# A nanobody against a helical face of a CheY-type response regulator

The surface this nanobody covers is mostly one helix, with a neighbouring loop at its edge. Exposed hydrophobic side chains lie there beside acidic ones. The target is a two-component response regulator of the CheY subfamily from Cyanophyceae, and the sequence may represent just one domain.

Target: MSHKQILIVDDDDTVRATVEFSLEVTTNWKILTACSGKEGLSLAQSKSPDLIILDVMMPVLDGIEVLQQLRTNISTQKIPVIFLTAKTLTQEQQKLKNLGVQGIISKPFDAINLEKQICLLLDW

Starting nanobody (VHH, 116 residues): QLQLVESGGGLVQAGGSLRLSCTASGSTSKMGWFRQGPGKEREFVAVIDVAGGSTYYVDSVKGRFTISRDNAKNTLYLQMNSLKSEDTAVYYCAAKDEGDAPEAYWGKGTRVTVSS

All structures and effects on binding described here come from computation, not measurement. Numbering runs sequentially along each chain, without an antibody scheme.

At the start, binder Phe34, Phe44, Val47 and Ala94 gather around target Phe21. Binder Lys30 forms salt bridges with target Glu20 and Glu24, while binder Trp106 lies against target Val25 and Ile112. Each design is made from, and compared with, the best one so far, called the template.

## Around target Glu24 and Phe21

The first design combines Ser54Asp and Lys96Arg, and computed binding goes up. Binder position 54 has no lasting target contact in either form. Arg96 rests against target Glu24 as the lysine did, and adds hydrogen bonds to the backbone of target Glu24 and Trp29. Arginine's extra donor groups offer a plausible explanation, though neither substitution is tested alone. Both enter the template.

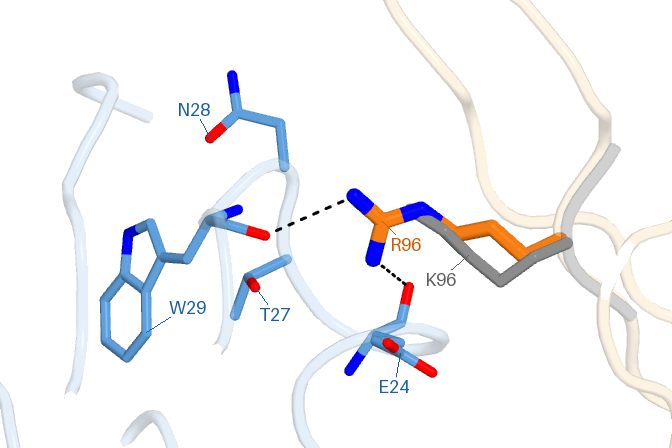
Lys96Arg, with the old side chain in gray, the new one in orange, and target Glu24, Thr27, Asn28 and Trp29 in blue. Here and below, any dashes link polar atoms that lie close in one sampled model; only those that persist from model to model count as bonds in the text.

With Lys30Val and Ala94Met, the nanobody is far less likely to bind, by the model. Short, uncharged valine loses the salt bridges to target Glu20 and Glu24, and Met94 touches target Val25 but no longer Phe21. The whole binder shifts, drawing its Tyr56 off target Asp13 and Ala17. Lost charge pairing, added bulk or both could be responsible, and neither substitution is kept.

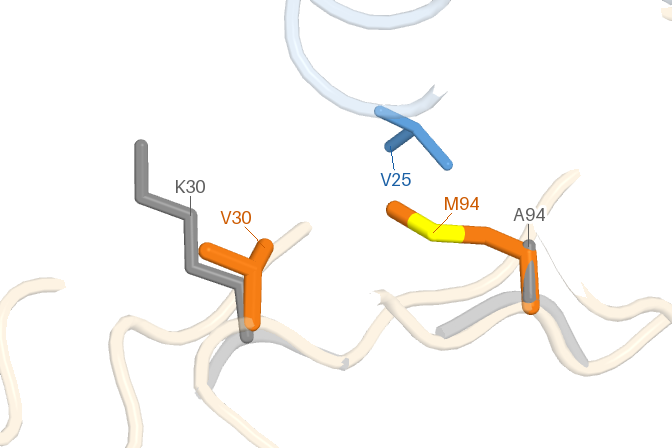
Lys30Val and Ala94Met near target Val25, with the old binder laid onto the new pose.

Tyr56Asn, Arg96Gln and Ala104Asp together send computed binding sharply down. In the template, Tyr56 covers target Asp13, Thr14 and Ala17, Arg96 bonds to the target backbone, and Ala104 meets target Val25. The variant cannot be placed reliably, so its contacts are unknown. Removing a ring and putting a charge beside a valine may both be costly. The template stands.

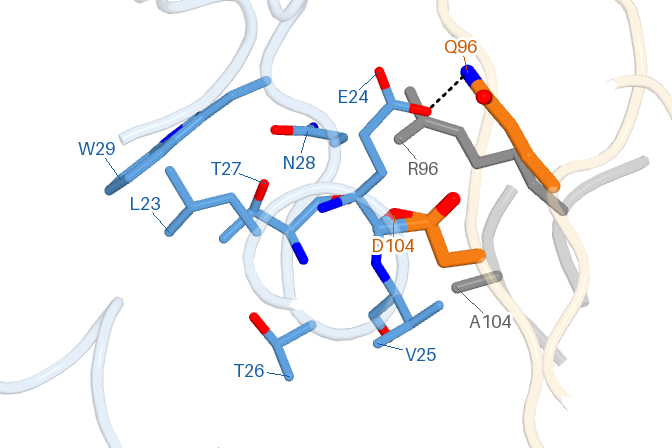
Arg96Gln and Ala104Asp beside the target stretch from Leu23 to Trp29.

Val47Leu leaves computed binding about where it was. Leucine contacts target Phe21 as valine did, but binder Phe44 and Ala94 lose touch with that ring. The larger side chain seems to redistribute the packing without improving it, and Val47 stays.

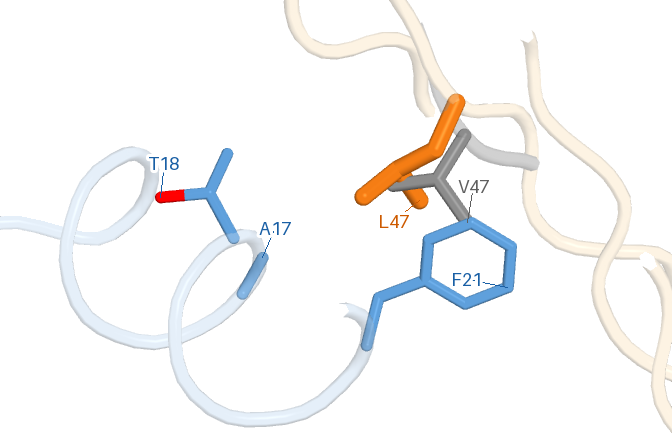
Val47Leu with target Ala17, Thr18 and Phe21.

Arg96Tyr makes the nanobody more likely to bind, by the model. Tyrosine gives up the hydrogen bonds to the backbone of target Glu24 and Trp29 and simply lies against Glu24, so those bonds are dispensable. A flat ring may suit the glutamate's methylene groups, although the contacts alone do not explain the gain. Tyr96 joins the template.

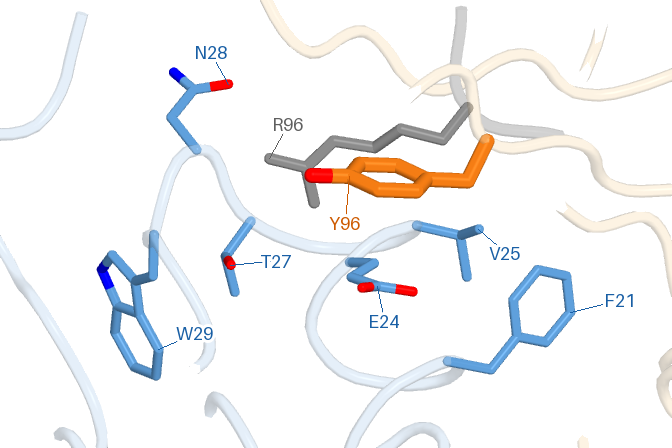
Arg96Tyr among target Phe21, Glu24, Val25 and Trp29.

## The binder's sheet against the target helix

The next design carries Val47Phe, Tyr56Arg and Tyr96Phe, and computed binding falls steeply. Phe47 reaches target Ala17 as well as Phe21, Arg56 loses Ala17, and Phe96 touches Phe21 in addition to target Glu24. Binder Glu41 loses a hydrogen bond to target Asn113, but also escapes the like charge of target Asp110. These mixed changes single out no cause, and none of the substitutions is retained.

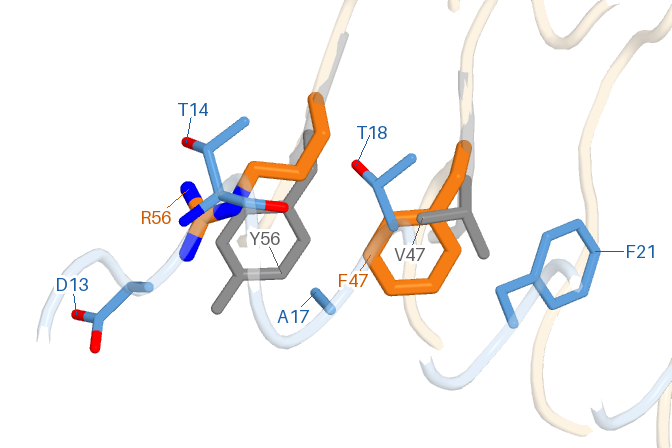
Tyr56Arg and Val47Phe facing target Asp13, Thr14, Ala17, Thr18 and Phe21.

Pairing Gly32Tyr with Val47Ile makes binding much less likely in the model. In the template, Gly32 only grazes target Phe21, while Val47 sits against it. No dependable arrangement emerges for the variant, which is set aside. A ring in place of glycine may take up room that Phe21 needs, but the isoleucine's share is unknown.

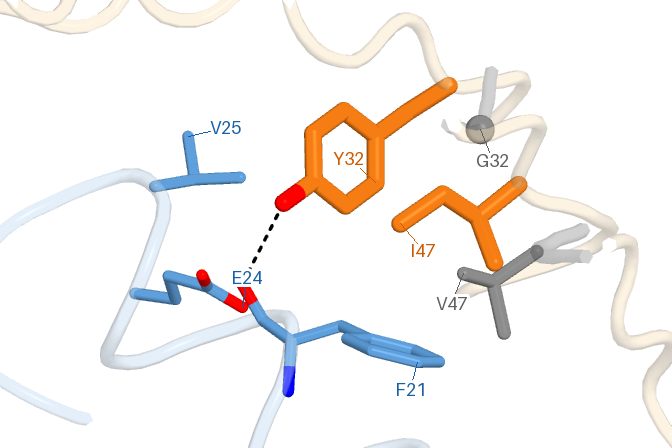
Gly32Tyr and Val47Ile near target Phe21, Glu24 and Val25.

For Gly32Leu with Tyr96Phe, computed binding goes far down. Again there is no trustworthy complex to compare with the old contacts, Gly32 skimming target Phe21 and Tyr96 against target Glu24. Both designs that enlarge position 32 fare badly, which suggests tight space without isolating the effect. The template is unchanged.

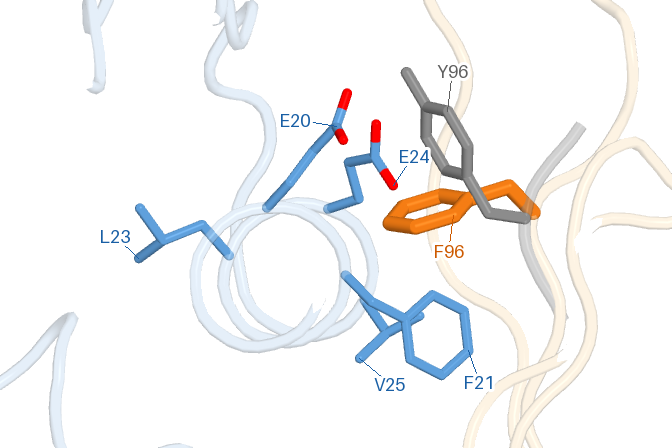
Tyr96Phe near target Glu20, Phe21, Glu24 and Val25, with the variant laid onto the earlier design's pose.

Ala94Thr and Pro102Tyr lower computed binding. Threonine keeps alanine's contacts with target Phe21 and Val25, and Tyr102 reaches Asn28 and Lys30 of the target, where proline had no stable partner. The added contact does not translate into a gain, perhaps because a hydroxyl enters a hydrophobic patch or the loop loses proline's stiffness. Neither is carried forward.

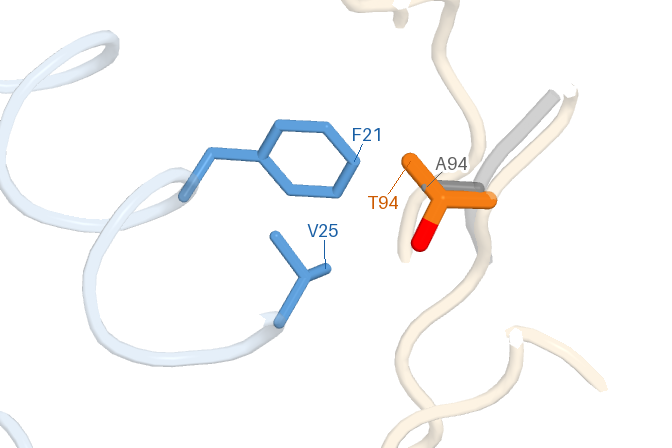
Ala94Thr with target Phe21 and Val25.

## The target's glutamate pair and its neighbours

A design with Lys30His and Met31Phe is much less likely to bind, by the model. His30 still touches target Phe21 and hydrogen-bonds to target Glu24, but the salt bridges to Glu20 and Glu24 are gone. Position 31 hardly meets Phe21 before or after. Histidine is shorter than lysine and mostly neutral, so lost charge pairing is a reasonable suspect. The pair is dropped.

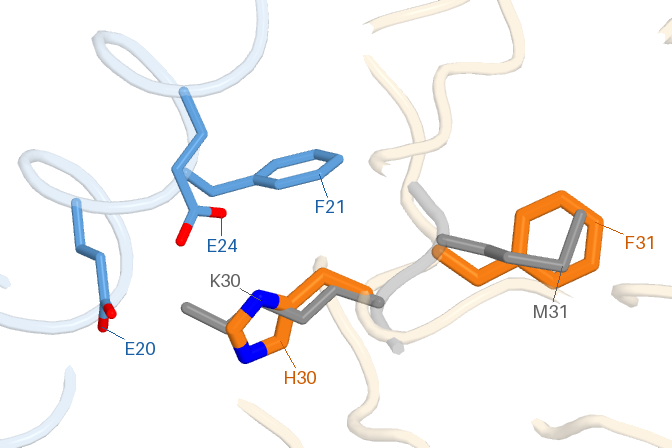
Lys30His and Met31Phe beside target Glu20, Phe21 and Glu24.

Asp49Tyr, Tyr96Phe and Ala104Gly come together, and computed binding rises. Asp49 had no consistent partner, whereas Tyr49 lies on target Ala17 and hydrogen-bonds to target Glu20. Phe96 keeps the contact with target Glu24, and Gly104 largely withdraws from target Val25. Trading a carboxylate for a hydrogen-bond donor near an acidic surface makes chemical sense, but the gain belongs to the set. All three pass into the template.

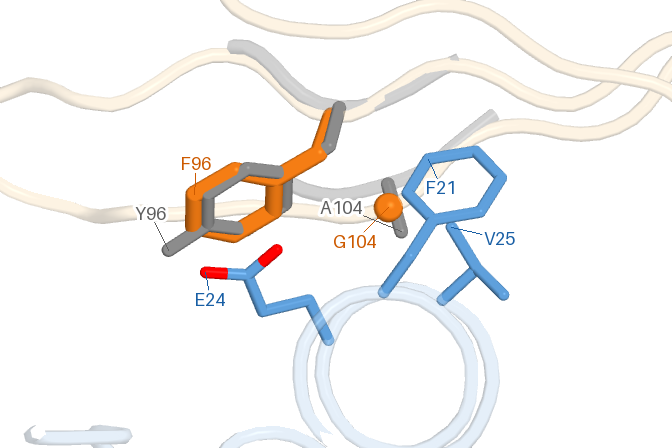
Tyr96Phe and Ala104Gly with target Phe21, Glu24 and Val25.

Ala95Tyr, on its own, brings a large drop in computed binding. Either residue only brushes target Phe21 and Val25, so the contacts do not explain it. Side chains alternate sides along a strand, and this one probably points into the nanobody, where a tyrosine could disturb the fold. Ala95 remains.

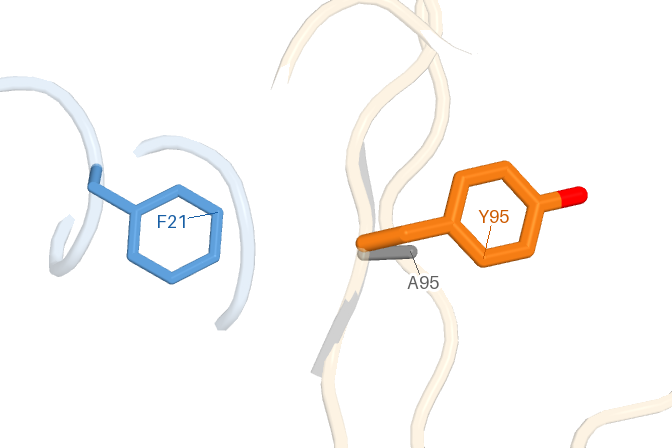
Ala95Tyr and target Phe21.

With Met31Asp, the model finds binding about as likely as before. Both side chains have only marginal contact with target Phe21. Even a new negative charge next to binder Lys30 is tolerated, presumably because it faces away from the target's glutamates. The template keeps Met31.

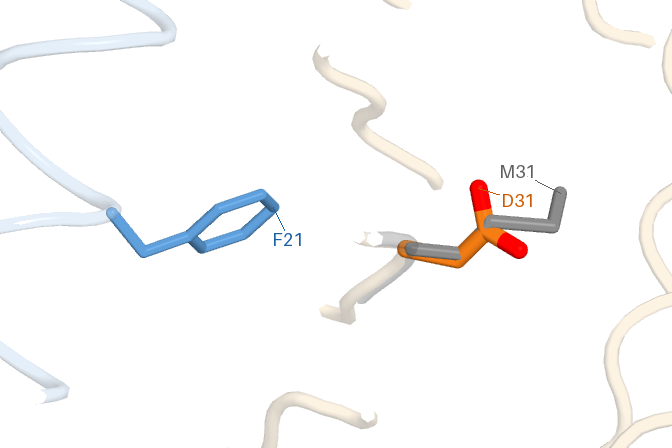
Met31Asp and target Phe21.

Combining Lys30Tyr, Tyr56Arg and Ala94Leu drives computed binding far down. The nanobody docks differently: Tyr30 lies against target Phe21, Val25 and Ile112 with no salt bridges, and Arg56 leaves the start of the helix to bond with the backbone of target Glu24 and Thr27. Leu94 keeps Phe21 but loses Val25. The new contacts apparently cannot replace the old ones, and the template holds.

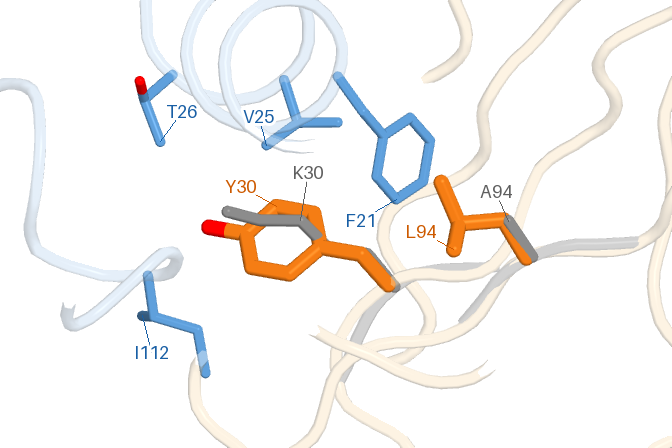
Lys30Tyr and Ala94Leu with target Phe21, Val25, Thr26 and Ile112, the old binder laid onto the new pose.

## Target Val25 and the end of the helix

Gly104Ser makes no appreciable difference to computed binding. Serine settles against target Val25, which glycine scarcely reached. That small contact appears to count for little, and Gly104 is retained.

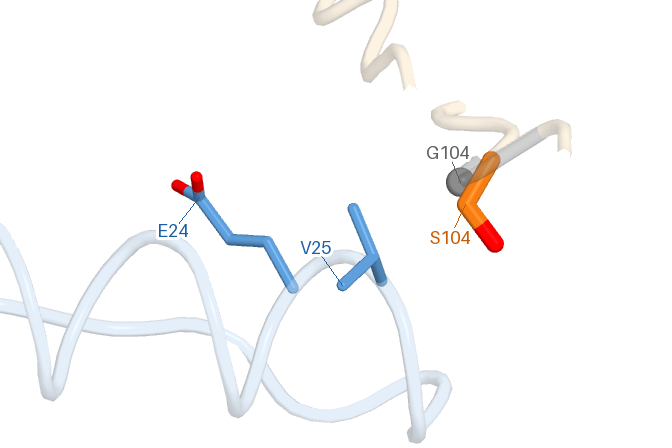
Gly104Ser beside target Glu24 and Val25.

When Val47Ile, Phe96Asp and Gly104Asn are combined, the design is far less likely to bind, by the model. Ile47 still meets target Phe21, and Asn104 gains contacts with target Val25 and Thr26 and a hydrogen bond to the Thr27 backbone. However, Asp96 puts a negative charge where a ring lay against target Glu24, and binder Glu41 approaches target Asp110. Binder Phe34 and Phe44 also lose some packing. Charge repulsion plausibly contributes, and the design is not adopted.

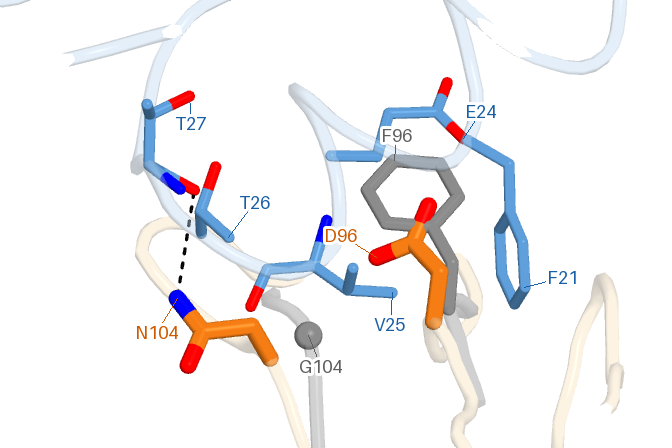
Phe96Asp and Gly104Asn with target Phe21, Glu24, Val25, Thr26 and Thr27.

Lys30Arg with Gly104Ile cuts computed binding heavily. The template's lysine bridges target Glu20 and Glu24, and its glycine sits lightly by target Glu24 and Val25, but the variant has no credible docked position. Keeping the positive charge is not enough in this pair. Arginine's shape or isoleucine's bulk may interfere, and neither is kept.

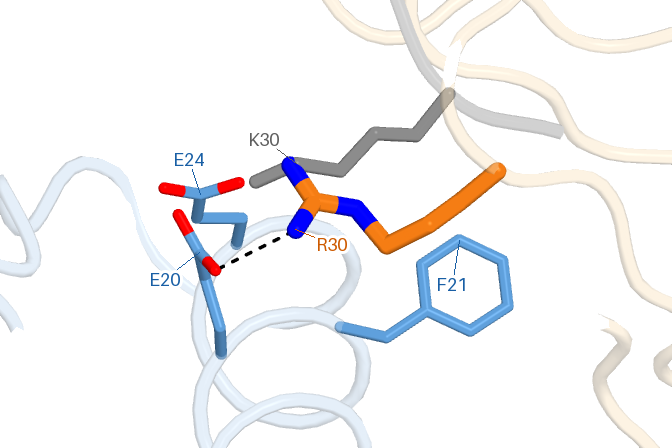
Lys30Arg near target Glu20, Phe21 and Glu24.

The single substitution Ala94Phe leaves the nanobody much less likely to bind, according to the model. Alanine's methyl group fits against target Phe21 and Val25, whereas with phenylalanine no reliable complex is predicted. Limited room is the natural inference, and it agrees with the designs carrying methionine, threonine or leucine here. Ala94 stays.

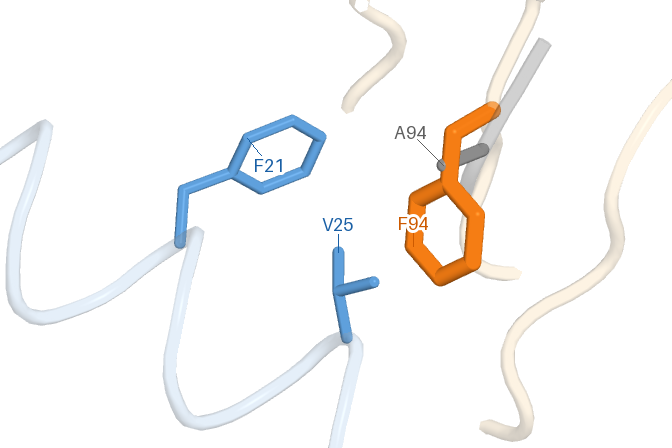
Ala94Phe with target Phe21 and Val25.

## The interface as a whole

The best design overall is the template formed by Asp49Tyr, Tyr96Phe and Ala104Gly. Relative to the start it carries Asp49Tyr, Ser54Asp, Lys96Phe and Ala104Gly. Its computed binding is far higher, and its interface is predicted with confidence.

Final nanobody: QLQLVESGGGLVQAGGSLRLSCTASGSTSKMGWFRQGPGKEREFVAVIYVAGGDTYYVDSVKGRFTISRDNAKNTLYLQMNSLKSEDTAVYYCAAFDEGDAPEGYWGKGTRVTVSS

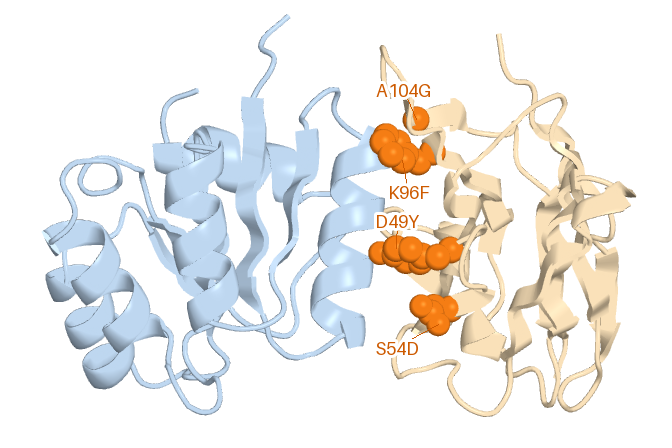
The final complex, with the target in pale blue, the binder in pale orange and side chains that differ from the start as orange spheres.

The predictions favor a close hydrophobic fit around target Phe21, Val25 and Ile112. Binder Phe34, Phe44, Val47, Ala94 and Trp106 supply it, with Arg42 also against Ile112 and Trp106 hydrogen-bonded to the Val25 backbone. Of these, only positions 47 and 94 are varied: the first accepts valine or leucine, and the second does best as alanine.

Along the acidic edge, the favored binder has lysine at 30 to pair with target Glu20 and Glu24, and an aromatic ring at 96 against Glu24. Its Tyr49 meets target Ala17 and Glu20, and its Tyr56 covers target Asp13, Thr14 and Ala17. Glycine and serine serve about equally at binder position 104.

The predictions argue most directly against large rings at binder positions 94 and 95. On the evidence of combined substitutions, they also disfavor enlarging binder Gly32, replacing its Lys30 or Tyr56, and placing an acidic side chain at 96 beside target Glu24.